# Substitutions in a minibinder against a DUF302 domain-containing protein

Target, a DUF302 domain-containing protein: MEYYFNTVLSDTTFEKVVQKTTQALKNEGFGVLTEIDIQNTLRQKLDVHFPNYTILGACNPSFAHKALQVENKIGTMLPCNVIVRKAEDGNIEVAAVNPIASMMGVHNEALMGIAEEVRDKLKRVIEALQENH

Starting binder, 73 residues: GNSDADRLLEVPLVGGTSIRVNLNVFDPKDESLMKAMFRPRARIANLGDATDDELDEDADGIFDAVTDYLASQ

Structure prediction before any mutation:
Amino acid sequence: MEYYFNTVLSDTTFEKVVQKTTQALKNEGFGVLTEIDIQNTLRQKLDVHFPNYTILGACNPSFAHKALQVENKIGTMLPCNVIVRKAEDGNIEVAAVNPIASMMGVHNEALMGIAEEVRDKLKRVIEALQENH
Amino acid sequence: GNSDADRLLEVPLVGGTSIRVNLNVFDPKDESLMKAMFRPRARIANLGDATDDELDEDADGIFDAVTDYLASQ
């Protein structure tokens, strides 16, 4: 089981893909609440050169509330991470977490239905980016 | 282009790094959910250097900073 779903997009820019990913997430009911610029953070903290890489914190409020009601420690695994990065060949990769894989250590059957719905939505986000490119 | 992408507020963290918060997604009426979402973001943005007390301070600080910014607009 892969812990992610991904697509690689050619003939585009990092910034355009971040914008398209944010819209595709919104179309599936996820607000991108936060962005973390890993390239800049690594430069600032460690003086390391790193390719364009951002982590988007995607949240569906309804699913987040349901998850917290049945597993109060699930906040350690929220929000859903979706990354956008520039690969060495210049192509742009988007990868979204597979919550079924990330929750394998969580022994709570009440979460499985929620996790499956989130998985299906995140998989559709990746498929939409590929299909609309 | 996208109005959501144009509404990012950069918020400094205790350790000197920062995160960007989307003002169109932020919900000031759900403080507990927002803070729960900010805490793991602060952990990542601090590259794991933050203590639990610093992460709690960051989560509270992010919520307050965004709320104060919105009130000033």
């Amino acid at each position: 089981m892969e812990y992610y779903f991904n697509t690689v997009l050619s003939d585009t820019t990092f910034e355009k893909v971040v914008q398209k990913t944010t819209q595709a997430l919104k179309n599936e009911g996820f607000g991108v609440l936060t962005e973390i610029d890993i390239q800049n953070t690594l430069r600032q903290k460690l003086d390391v050169h790193f390719p364009n890489y951002t982590i988007l914190g995607a949240c569906n409020p309804s699913f987040a509330h349901k998850a917290l009601q049945v597993e109060n420690k699930i906040g350690t695994m929220l929000p859903c991470n979706v990354i956008v990065r520039k690969a060495e060949d210049g192509n742009i990769e988007v990868a979204a977490v597979n919550p079924i894989a990330s929750m394998m250590g969580v022994h709570n059957e009440a979460l499985m239905g929620i996790a499956e719905e989130v998985r299906d939505k995140l998989k559709r986000v990746i498929e939409a980016l590929q299909e609309n490119h | 282009g996208n109005s959501d992408a144009d509404r990012l507020l950069e918020v400094p963290l205790v350790g000197g790094t920062s995160i960007r918060v989307n003002l169109n997604v932020f919900d000031p009426k759900d403080e507990s959910l927002m803070k729960a979402m900010f805490r793991p973001r602060a952990r990542i943005a601090n590259l794991g250097d933050a203590t639990d007390d610093e992460l709690d301070e960051d989560a509270d600080g992010i919520f307050d900073a965004v709320t104060d910014y919105l009130a000033s607009q």

The site centers on a target strand running from G31 to I36, with a helix bearing T41 and K45 to one side and P61, L68, L78 and P79 to the other. The binder pairs its second strand with the target's and lays its first helix across the neighboring surface. Nothing here is measured: the structures are computed, and each verdict on binding is a prediction from a modeled interface.

The starting binder is the first lead, and each mutant is built on and compared with the current lead. Substitutions are always in the binder.

## N2->Y and N22->F

Binder N2 has no steady target contact, while N22 rests on target L33 and shares a backbone hydrogen bond with it. The mutant ranks about level with the lead. F22 keeps that bond and spreads over target V32, L33 and T34, while Y2 finds no lasting partner. Backbone pairing can survive a side-chain change, and the extra packing may be offset by contacts lost elsewhere.

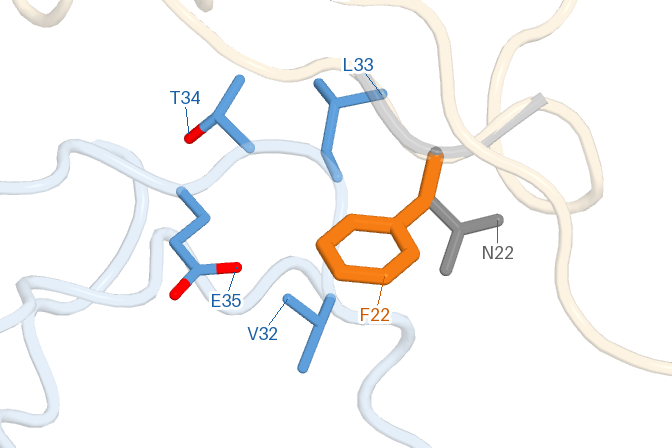
N22->F beside target V32 through E35, with the old side chain gray, the new one orange and the target blue. The close-ups each come from a single predicted structure, whose polar contacts are dashed; the description keeps to bonds found in a majority of the models.

## L33->H and F38->M

On the binder's helix, L33 touches target P61, and F38 lies against target L33 and T34. This pair is expected to make a weaker binder. The model cannot place it reliably, so neither substitution can be singled out.

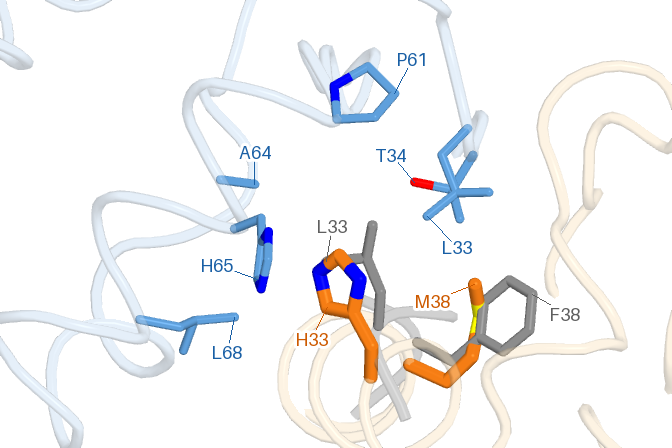
L33->H and F38->M with target L33, T34, P61, A64, H65 and L68.

## F38->W and D49->G

These substitutions enlarge the ring facing target L33 and T34 and remove binder D49's salt bridge to target K45. The mutant ranks far lower. No dependable structure emerges, leaving crowding by tryptophan and the lost charge pair as possible causes.

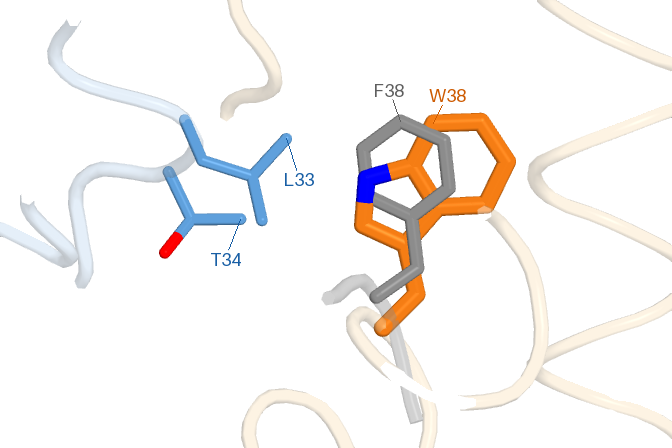
F38->W next to target L33 and T34.

## F26->R and P40->R

Binder F26 grazes target L33, and P40 brushes target G75, L78 and P79. Two arginines here are predicted to destabilize the complex severely. The binding mode is uncertain, but long, charged side chains may fit poorly against these largely nonpolar surfaces.

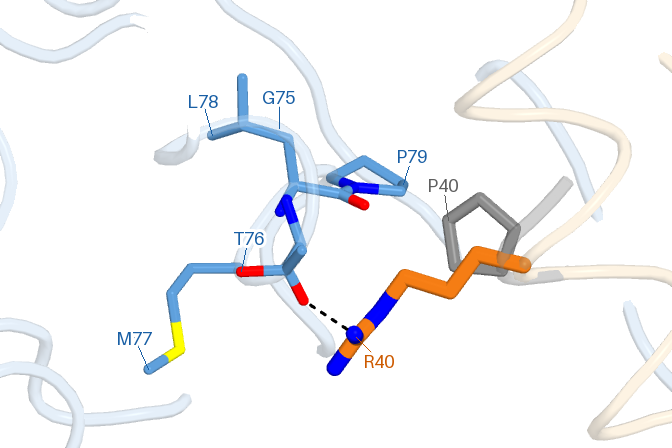
P40->R near target G75 through P79.

## M37->I and A45->E

Binder M37 nestles among target L33, C59, L78 and P79, and A45 sits against target I36. The mutant underperforms in silico and settles into no clear pose. Branched isoleucine may fit the pocket badly, or glutamate may be unwelcome beside target I36.

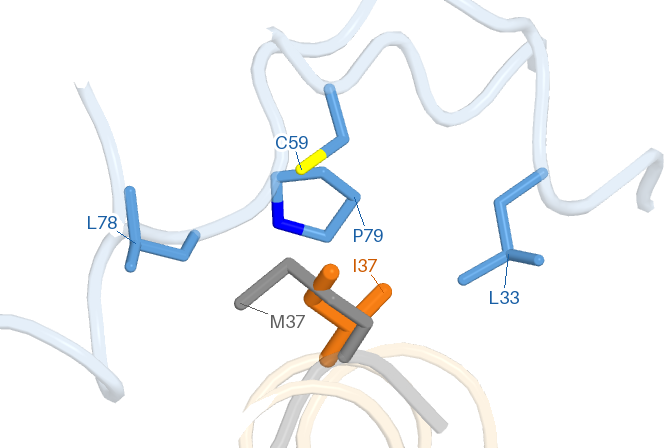
M37->I among target L33, C59, L78 and P79.

## A45->S and D49->N

Here the alanine on target I36 gains a hydroxyl, and the aspartate paired with target K45 loses its charge. Predicted binding is essentially unchanged. S45 only skims target I36 and T41, and N49 has no steady partner. The salt bridge looks dispensable, although a new hydrogen bond from binder G15's backbone to target K45 may compensate.

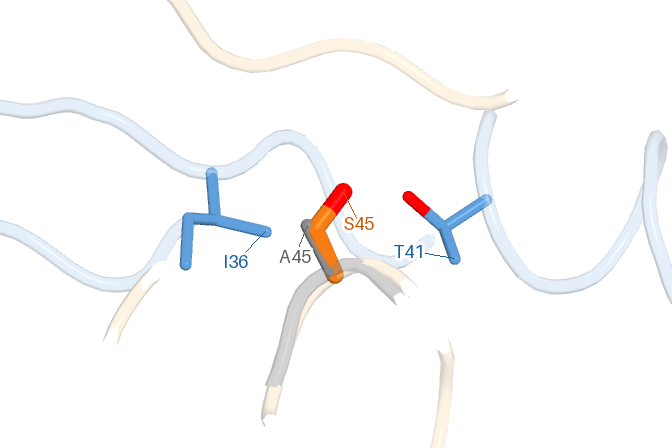
A45->S beside target I36 and T41.

## A36->M

Binder A36, on the helix, makes no lasting contact with the target. Methionine is predicted to boost binding, and this mutant becomes the current lead. M36 reaches target L68, probably covering a hydrophobic patch that alanine is too short to touch.

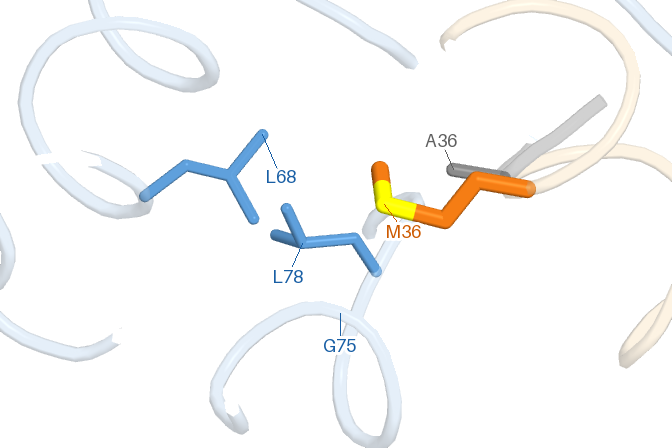
A36->M with target L68, G75 and L78.

## M36->Q

The methionine resting on target L68 gives way to a polar side chain of similar length. The mutant ranks lower. Q36 still meets target L68, so reach alone seems insufficient: an amide is likely a poorer partner for leucine than methionine's nonpolar tip.

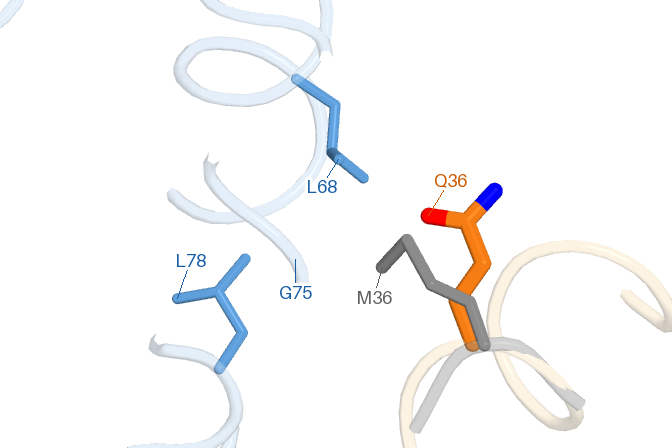
M36->Q with target L68, G75 and L78.

## L8->D and F38->Q

Binder L8 leans on target E35, and F38 covers target L33 and T34. With both made polar, the mutant is expected to be a much weaker binder. It has no trustworthy pose, though repulsion between D8 and target E35 and lost hydrophobic cover at 38 are both plausible.

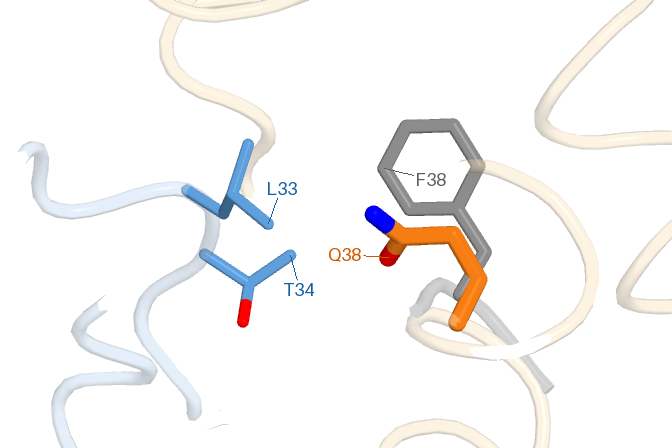
F38->Q next to target L33 and T34.

## R20->A and A45->D

Binder R20 pairs its backbone with target E35 and forms a salt bridge with target D37, while A45 touches target I36. These substitutions are predicted to diminish binding sharply. A20 keeps only the backbone bond, and D45 trades target I36 for a hydrogen bond to T41. Binder D49 also loses target K45, and binder D6 ends up near target E35. Removing a positive charge and adding a negative one probably suits this acidic stretch poorly.

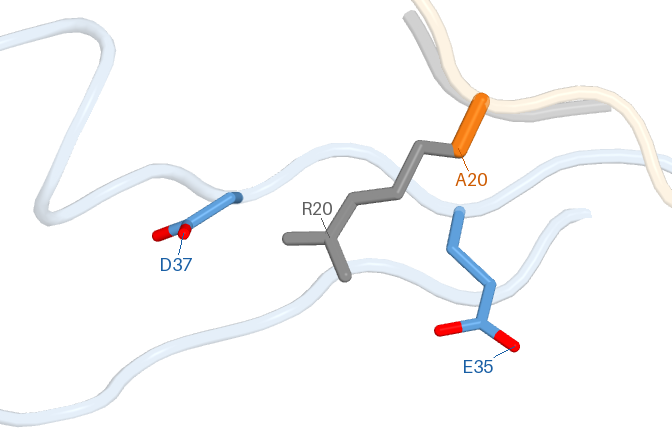
R20->A with target E35 and D37.

## V25->S and M34->Y

Binder V25 lies across target G31, V32 and L33, and M34 also touches target L33. The mutant underperforms in silico. S25 stays on target G31 and hydrogen-bonds to the V32 backbone but lets go of L33, which Y34 still contacts. Lost nonpolar packing at 25 is a reasonable explanation, though the tyrosine may contribute.

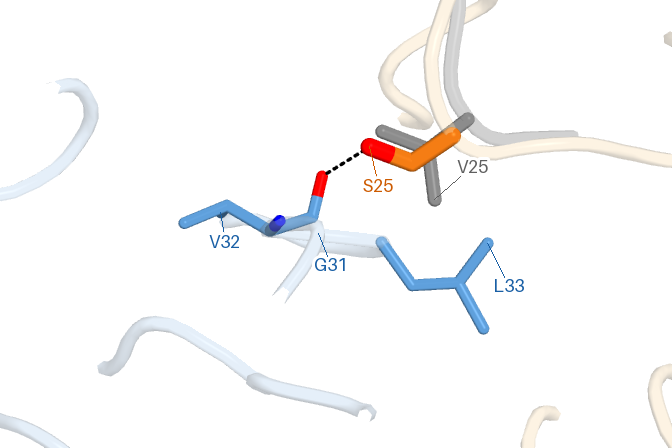
V25->S against target G31, V32 and L33.

## M37->L and F38->K

Binder M37 occupies the pocket of target L33, C59, L78 and P79, and F38 borders target L33 and T34. The pair is predicted to destabilize the complex greatly, and no convincing arrangement is found. Lysine is the more drastic change, since it puts a charge where a hydrophobic ring was.

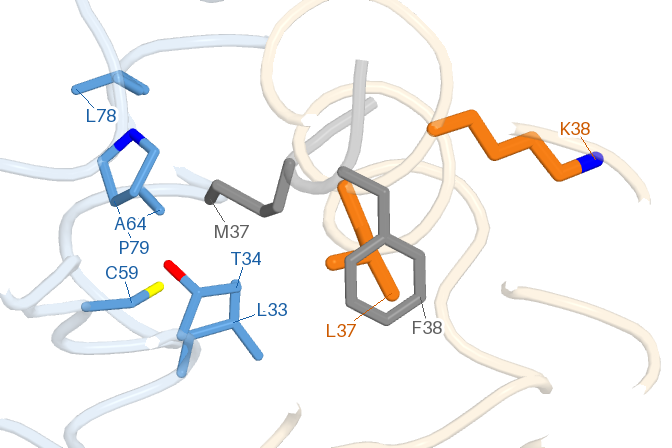
M37->L and F38->K with target L33, T34, C59, A64, L78 and P79.

## F38->L and R41->Q

Binder F38 contacts target L33 and T34. R41 stretches past target T34, I36, G57 and P79 and hydrogen-bonds to N81. The mutant ranks far higher and takes over as the current lead.

L38 stays on target L33. Q41 keeps the bond to target N81, adds one to T34 and still touches I36 and P79. Binder F26 now meets target L33, and R20 shifts its salt bridge from target D37 to E35. Smaller side chains may let the helix seat better, and glutamine avoids burying a charge, but the credit cannot be divided.

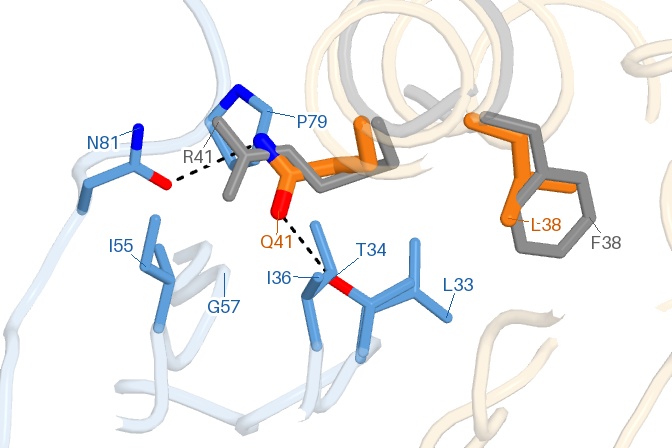
F38->L and R41->Q with target L33, T34, I36, I55, G57, P79 and N81.

## L8->W and P40->N

Binder L8 touches target E35, and P40 has only glancing contact with target L78 and P79. The result is expected to be a stronger binder and becomes the current lead. W8 spans target V32, T34 and E35, while N40 hydrogen-bonds to the backbone of target G75 and L78. Either could help: the broad ring covers more strand, and the amide supplies hydrogen-bond donors that proline lacks.

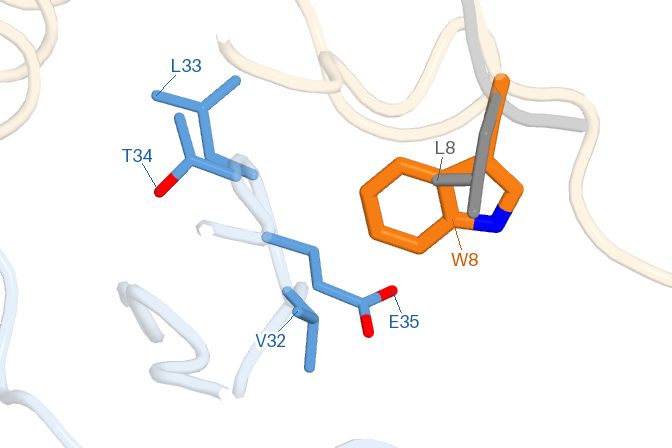
L8->W over target V32 through E35.

## Q41->A

Binder Q41 hydrogen-bonds to target T34 and N81 and touches P79. Trimming it leaves the ranking about the same, and the lead stands. A41 retains only a contact with target T34. Glutamine's bonds thus seem to add little, suggesting that the earlier gain came from removing arginine, from L38, or from both.

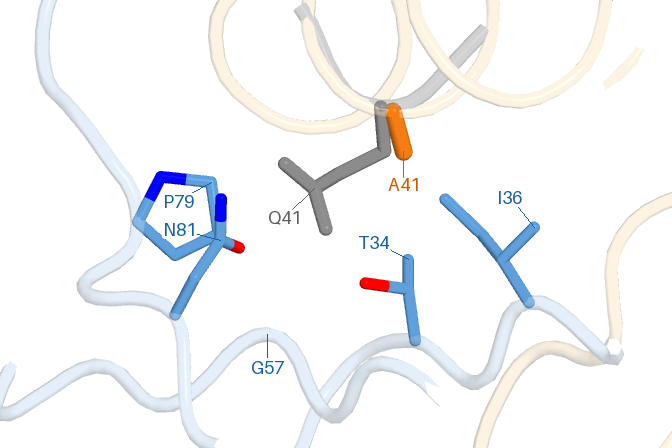
Q41->A with target T34, I36, G57, P79 and N81.

## M37->L and I44->T

Binder M37 sits among target L33, C59, L78 and P79, and I44 rests on target I36. The mutant performs on par with the lead in silico. Both new side chains preserve those contacts. Leucine apparently fits the pocket, which points to lysine as the trouble in the M37->L, F38->K mutant, although the lead has changed since.

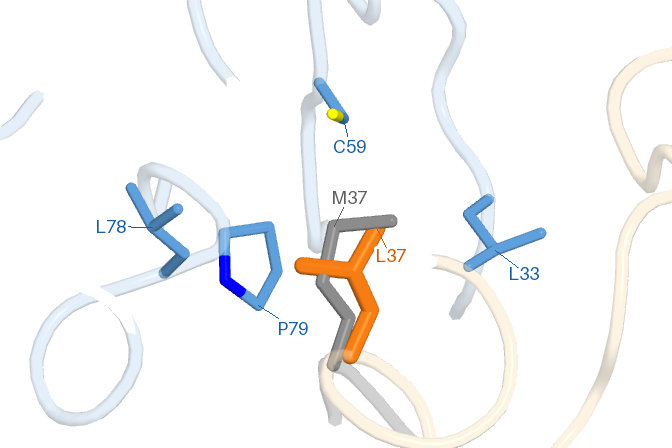
M37->L among target L33, C59, L78 and P79.

## V21->F and N40->V

Binder V21 just reaches target L33, while N40 bonds to the backbone of target G75 and L78. The pair is predicted to diminish binding. F21 settles on target L33 and V40 on target T76, but valine's side chain cannot hydrogen-bond. Binder F26 also loses target L33, and binder D30 and L33 lose target H65. The missing bonds, crowding by F21, or both could be responsible.

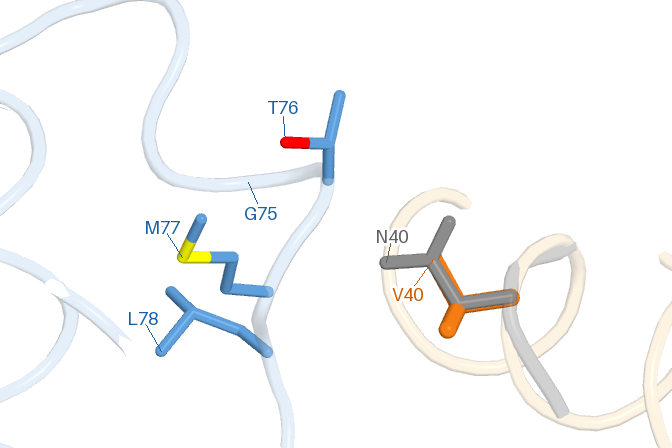
N40->V beside target G75 through L78.

## T17->V and L38->V

Binder T17 touches target T41 and K45, while L38 by now only skims target L33 and T34. The ranking barely moves, so the lead is retained. V17 keeps target K45, and V38 makes the same light contacts as leucine. Position 38 seems to need little bulk.

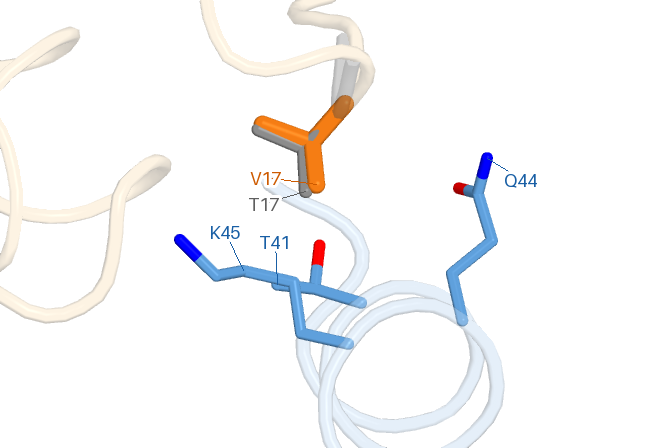
T17->V with target T41, Q44 and K45.

## What this target wants

The best design carries L8->W, A36->M, F38->L, P40->N and R41->Q. It ranks far higher than the starting binder, and its interface is modeled with confidence.

Final binder: GNSDADRWLEVPLVGGTSIRVNLNVFDPKDESLMKMMLRNQARIANLGDATDDELDEDADGIFDAVTDYLASQ

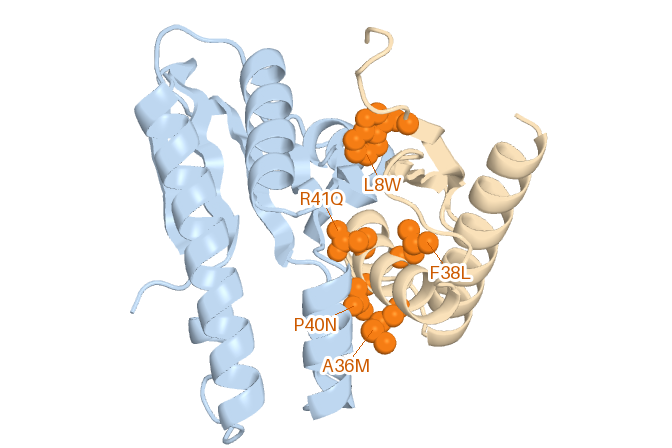
The final complex, with the target pale blue, the binder pale orange and the changed side chains as orange spheres.

The predictions favor backbone pairing from binder positions 20 and 22 to target E35 and L33, surrounded by nonpolar packing. That means V25 on the target strand, methionine at 36 for target L68, and methionine or leucine at 37 for the pocket by target C59, L78 and P79. They also favor a modest aliphatic side chain at 38 and a neutral glutamine or alanine at 41. Tryptophan at 8 and a hydrogen-bonding asparagine at 40 are favored as a pair, and R20 complements the target's acidic E35.

Glutamine at 36 is the clearest thing to avoid, having been tried alone. Paired substitutions also argue, less decisively, against acids at 8 or 45, arginine at 26 or 40, serine at 25, and polar, charged or oversized side chains at 38.